The target, an HPt domain-containing protein from Thermodesulfobacteriota: MADLQWNRDFALEQTGGDEELLEELLELFTISSAGDLEELKAAVAAEDPEEVIKAAHSIKGASASLGIEAIRELALAMEEDARQGSIGVARSRLAELEDLLALVQRI

The starting binder, a nanobody (VHH): EVQLVESGGGLVQPGRSLTLSCAASGSIDSNYIYGWYRQAPGKQRELVAAISRENTIYADSVKGRFTISRDNAKNSIYLQMNSLRPEDTALYYCARYVSAYLLEAYWGQGTQVTVSS

The predicted pose of the binder on its target:
């Protein structure tokens, strides 16, 4: 079973201890990351590293804000690889990212 | 600097409809998240609906009655509110989030919706 490595205490601290705000931000993350995932899939299909950078950067920043470390690390790896002109990490680990994003909906 | 201007509020009878508009300065970027929030007197602000690209979410209290949409050509976000109820009475705000920085939101001034017999 994939593990999000979610640092909830960190995320709650980022909201100033506001539990309702944290729940809202997780909902916003869900719709934002779904769109970013679709753009990432399209970028991989088009073999377009610049579009991989854009989508991965967005997922990385959103997950970092919420302390979702497994997604942040994976998105960072995709972004770094794409900045060197390669989509290899994005192509090979896309399914893993999709699984991790699905797990966020259960937290 | 982005500015968000809401319009379309008013006084309406229960069961009627209103459309709220949120005009954004500059281009609407599909990568931003836009939301409608509301705050009734004496209550905390609550999320009503949000949209990112084609993906939407709704508060349970408005599902099936409200629809959020975006028109990039008009740089506008809309909230179609049908079957309005007195408990929908509130000041409605448009907000924008940048996906990479979800803790940073930009807010409009608000538009009043009052649903009363």

Residues are numbered sequentially along each chain, without an antibody scheme. All structures and binding outcomes here were computed, and none was measured.

The site lay on the target's helices. From the binder's CDR3, Leu102 rested against target Phe29 and Ala62, and Leu103 against target Gln14 and Ser65. Binder Ile33 and Tyr97 shared target Leu28. CDR2 gathered around target Ile31, and its Arg53 formed salt bridges with target Asp36 and Glu39. Each round was built on, and compared with, the best design so far, called the reference.

Round 1 tried L102S, and predicted affinity decreased sharply. Leucine had covered target Phe29 and Ala62, whereas the serine variant could not be placed reliably. A short, polar side chain presumably left that hydrophobic patch unfilled.

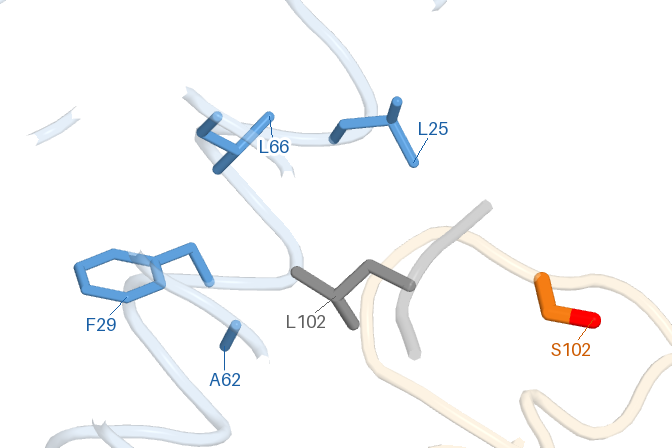
L102S overlaid on the earlier pose near target Phe29 and Ala62, with the old side chain gray, the new one orange and target residues blue. Only one of the repeated predictions is pictured each time, with dashes for its possible hydrogen bonds; only those that persist from model to model count as bonds in the text.

In round 2, A50L/R53K/L102V came out far behind in the prediction, with no dependable binding geometry. Binder Ala50 had only grazed target Leu28 and Ile31. Lysine kept the charge of the salt-bridging Arg53 but lacked its forked guanidinium, and valine shortened the side chain facing target Phe29. Any of the three could have been responsible.

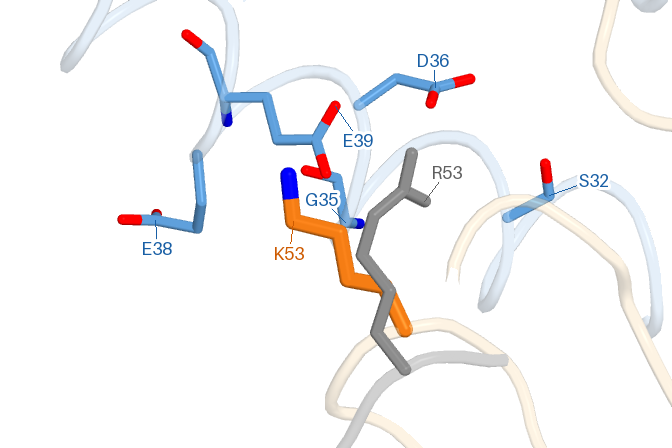
R53K overlaid on the earlier pose beside target Asp36 and Glu39.

The A50Y/S99E/L102M variant of round 3 was much less likely to bind, by the model. Binder Ser99 had hydrogen-bonded to target Ser32. Putting a charge there, enlarging residue 50 and replacing Leu102 left no credible complex, so their effects could not be separated.

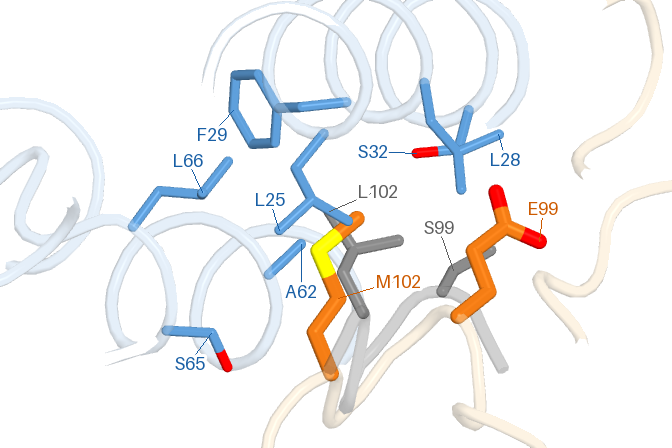
L102M and S99E with target Phe29, Ser32 and Ala62.

Round 4, N31H/A50F/S99Q, was predicted to be harmless but brought no gain. His31 brushed target Asp36 and Glu39, where asparagine had made no lasting contact. Phe50 settled against target Leu28, and Gln99 exchanged the hydrogen bond to target Ser32 for packing. There was evidently room for a ring at binder position 50. The starting design remained the reference.

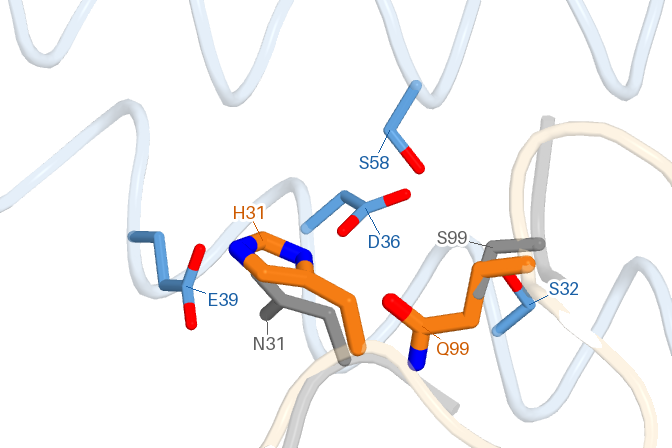
S99Q and N31H with target Ser32, Asp36, Glu39 and Ser58.

With Y101N in round 5, predicted affinity increased. The CDR3 tyrosine had skimmed target His57 and Ser65, and asparagine skimmed only the latter. The new contacts appeared nearby, as binder Tyr97 reached target Leu25 and binder Leu102 reached target Leu66. Removing a bulky, little-used ring may have let the loop seat better. This became the reference.

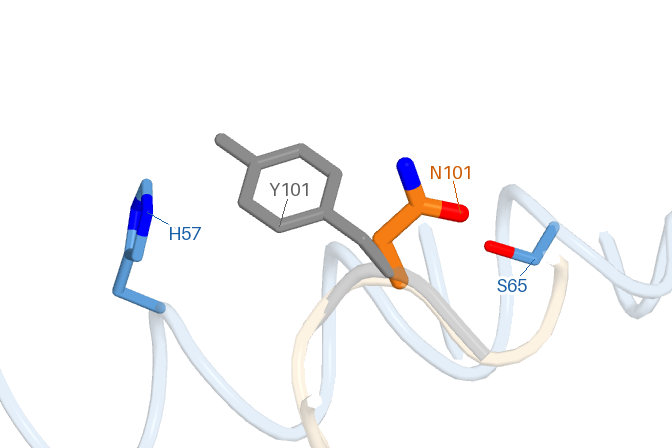
Y101N beside target His57 and Ser65.

L102I, in round 6, was far inferior by the score. Isoleucine still met target Phe29 and Leu66, but traded target Ala62 for Leu25. Since the two side chains are isomers, the loss suggests that this patch selects for shape, and that branching next to the backbone fits it poorly.

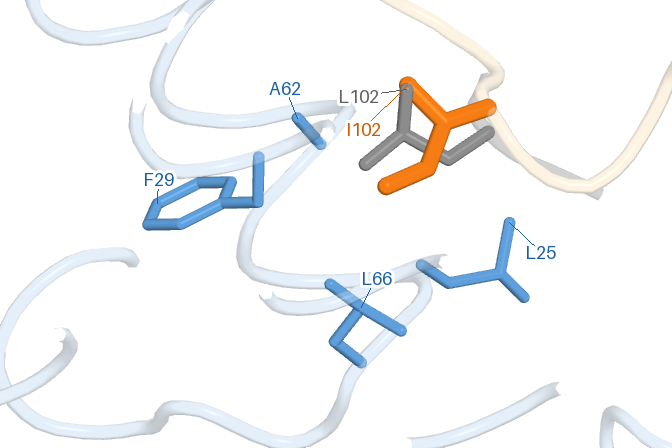
L102I among target Leu25, Phe29, Ala62 and Leu66.

Round 7 made I57L, which came out level in the prediction and was not kept. Both isomers lay against target Glu27 and Ile31, so this CDR2 contact seemed much less particular about branching.

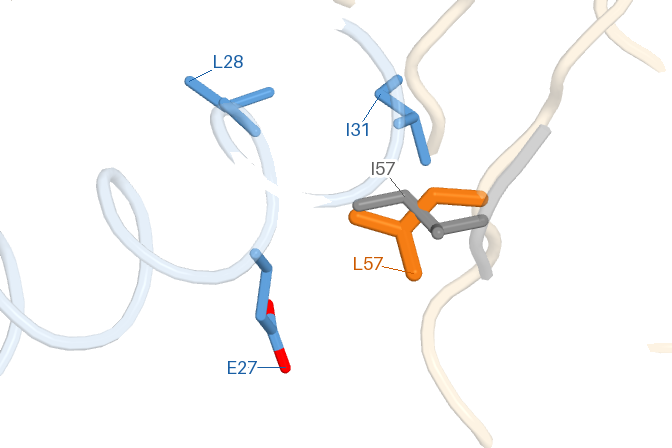
I57L with target Glu27, Leu28 and Ile31.

Round 8 combined I33V/S99A/E104P and was predicted to be very harmful. In the reference, binder Ile33 covered target Leu28 and Ser32, binder Ser99 now hydrogen-bonded to target Ser58, and binder Glu104 had no stable partner on the target. The variant had no trustworthy placement. Lost packing or a proline-constrained CDR3 could explain that, but neither was tested alone.

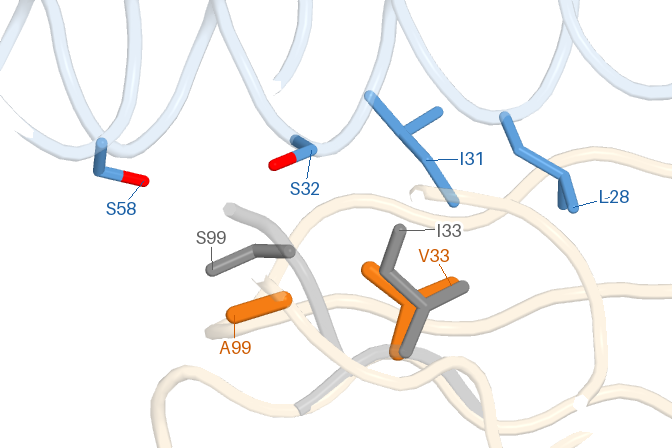
I33V and S99A overlaid on the earlier pose near target Leu28, Ser32 and Ser58.

Predicted affinity decreased steeply with R53G/N55E/S99A in round 9. Glycine gave up the salt bridges to target Asp36 and Glu39, residue 55 shifted from target Ile31 to Ala34, and Ala99 lost the bond to target Ser58. Removing a positive charge and adding a negative one near an acidic patch is a plausible cause, though it was not isolated.

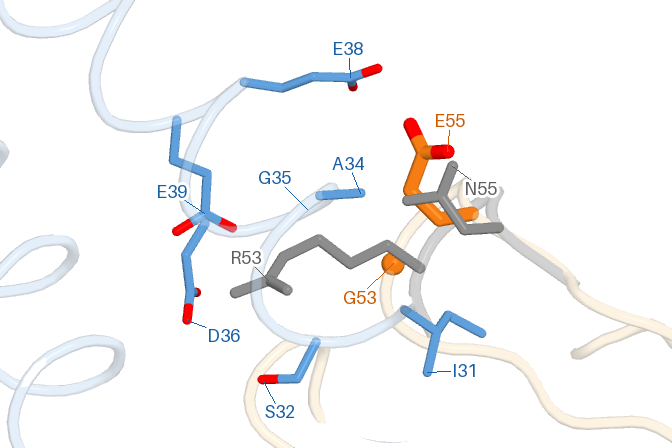
R53G and N55E with target Ile31, Ala34, Asp36 and Glu39.

In round 10, I51V left predicted affinity about the same. Either side chain only grazed target Ile31. Elsewhere, binder Asn101 gained a hydrogen bond to target Ser65 while binder Tyr97 lost target Leu25, and the reference stood.

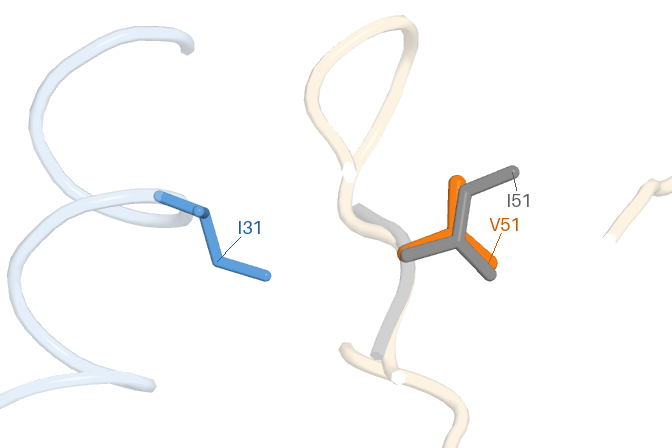
I51V beside target Ile31.

L102Q made the round 11 design far less likely to bind, by the model. No convincing complex replaced the one in which leucine had contacted target Phe29, Ala62 and Leu66. Glutamine has enough length, but its amide is probably costly to bury among nonpolar groups.

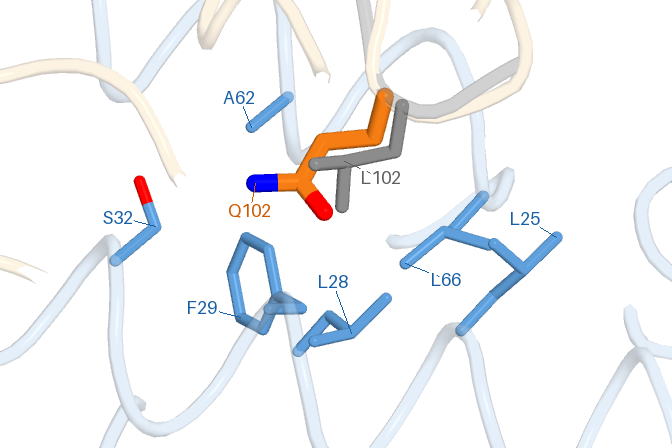
L102Q with target Phe29, Ala62 and Leu66.

Round 12 introduced I33Y/I57M/A100M and came out far behind in the prediction. The isoleucines had lain along the target helix from Glu27 to Ser32, and binder Ala100 had lightly touched target Ser58, Gly61, Ala62 and Ser65. Larger or longer side chains may have crowded the interface, but the variant's position was too uncertain to tell.

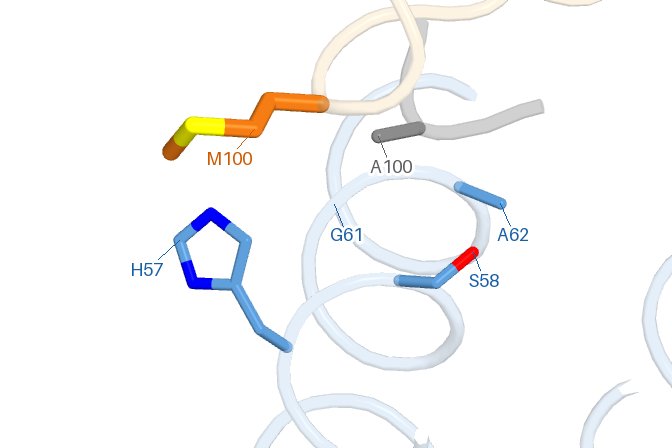
A100M with target His57, Ser58, Gly61 and Ala62.

Round 13 introduced S52A/I57L/S99A and came out ahead in the prediction. Ala52 kept target Ile31 and added target Ser32, while Leu57 preserved its predecessor's contacts. Ala99 gave up the hydrogen bond to target Ser58 and made a backbone-to-backbone one with target Ala62, although binder Ile33 slipped off target Leu28. As I57L alone had been neutral, the benefit probably involved one or both alanines. All three were carried forward.

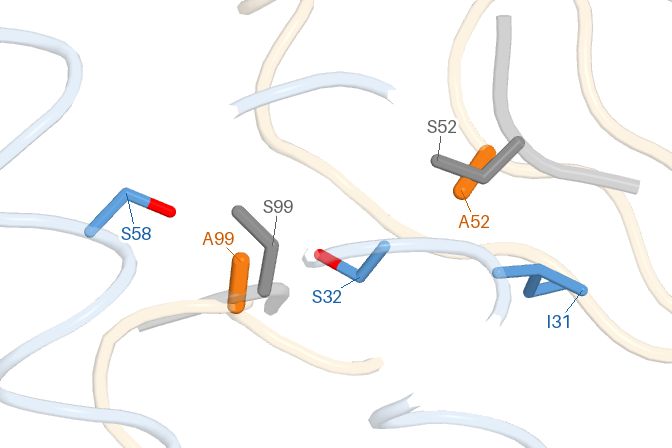
S99A and S52A with target Ile31, Ser32 and Ser58.

N55K/N101Y/L103H, in round 14, was markedly inferior by the score. Lys55 lay against target Ile31 and Ala34 without asparagine's hydrogen bond to the Ile31 backbone. His103 held target Gln14 but lost target Ser65, which residue 101 still only brushed. Binder Ala100 gained target Gly61. Undoing Y101N may have contributed, but the other substitutions could share the blame.

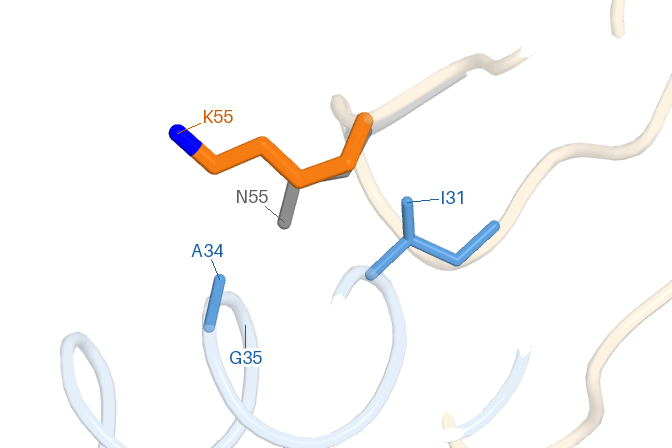
N55K with target Ile31, Ala34 and Gly35.

In round 15, Y97L was predicted to be strongly harmful. Tyrosine had spanned target Leu25 and Leu28. Leucine kept only Leu25 and made a backbone hydrogen bond to target Ser65, with the nanobody sitting differently. The broad aromatic ring may therefore help set the binding orientation.

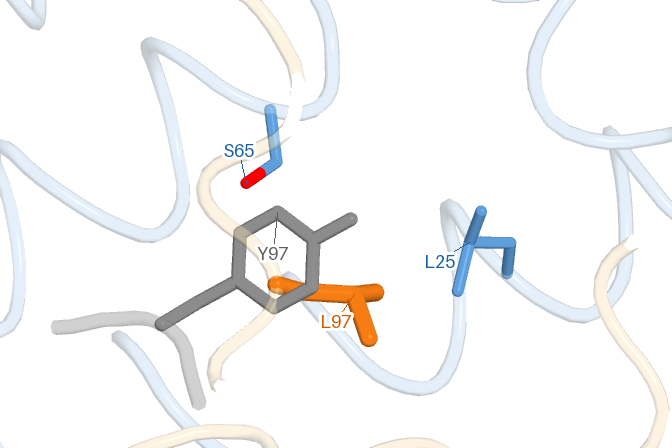
Y97L near target Leu25 and Ser65, with the old binder overlaid on the new pose.

In round 16, Y32P was predicted to be helpful, and it joined the reference. Neither residue at this CDR1 position made steady contact with the target. However, binder Ile33 recovered target Leu28 and binder Arg53 regained packing against target Asp36, while the backbone bond from Ala99 to target Ala62 disappeared. Proline may have acted indirectly, by restricting the loop's shape.

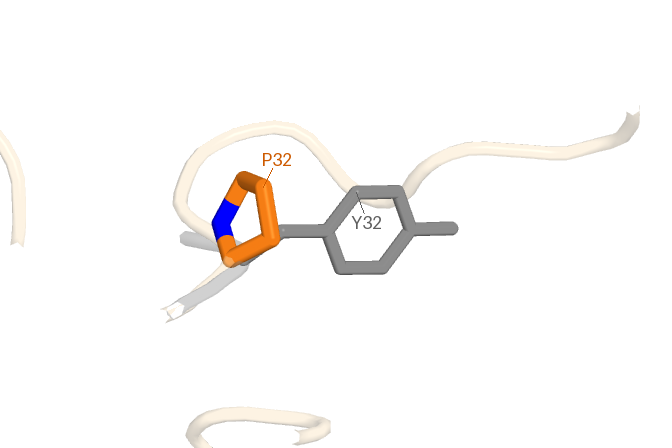
Y32P, with no target residue near enough to be drawn.

Round 17 tested N55R, which was about equal by the score and was set aside. Arginine lost the hydrogen bond to the backbone of target Ile31 but lay against that residue and target Ala34. The bond thus appeared dispensable, or replaceable by packing.

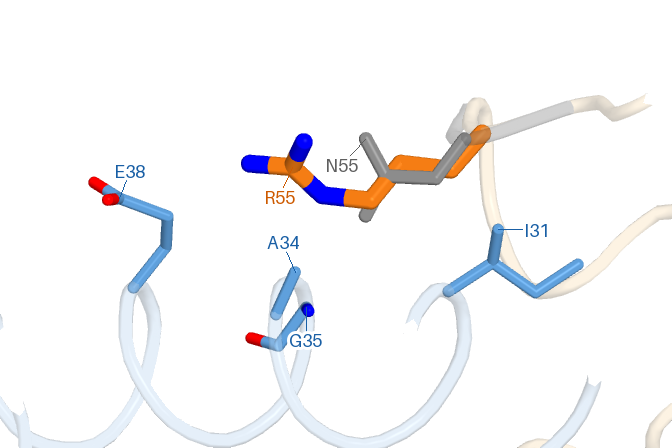
N55R with target Ile31, Ala34, Gly35 and Glu38.

After A100E in round 18, predicted affinity was essentially unchanged. Alanine's light touches on target His57, Ser58, Gly61 and Ala62 gave way to firmer contact with Ser58, while binder framework Leu47 lost its backbone hydrogen bond to target Glu24. The two effects may have cancelled, and the substitution was not kept.

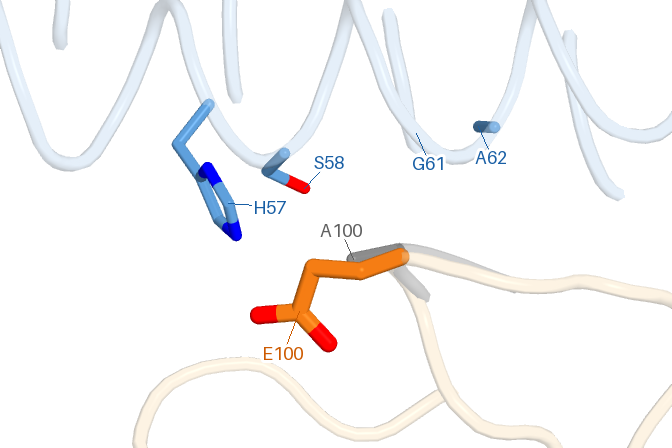
A100E with target His57, Ser58, Gly61 and Ala62.

The best design was the round 16 reference, carrying Y32P/S52A/I57L/S99A/Y101N. It came out far ahead of the start in the prediction, with a confidently modelled interface.

Its sequence: EVQLVESGGGLVQPGRSLTLSCAASGSIDSNPIYGWYRQAPGKQRELVAAIARENTLYADSVKGRFTISRDNAKNSIYLQMNSLRPEDTALYYCARYVAANLLEAYWGQGTQVTVSS

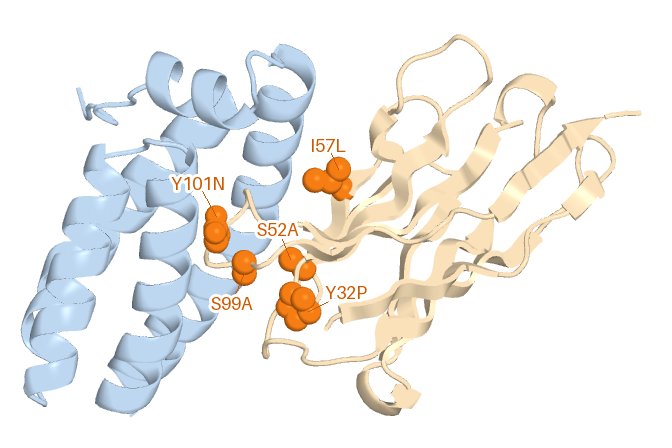
The final complex, with the target pale blue, the binder pale orange and side chains that differ from the start as orange spheres.

Against this target, the predictions favor leucine at binder position 102, fitted against target Phe29, Ala62 and Leu66, and tyrosine at 97, lying across target Leu25 and Leu28. They also appear to favor binder Arg53 opposite target Asp36 and Glu39, Ile33 on target Leu28 and Ser32, and Leu103 on target Gln14 and Ser65, although these three were changed only in combinations.

Around those anchors, the predictions favor compact binder residues: asparagine at 101, proline at 32, and alanines at 52 and 99, which were introduced together. Binder positions 51, 55, 57 and 100 tolerated the single substitutions tried. The changes to avoid are a polar or differently branched side chain at 102, leucine in place of the ring at 97 and, more tentatively, a less positive CDR2 facing the target's acidic patch.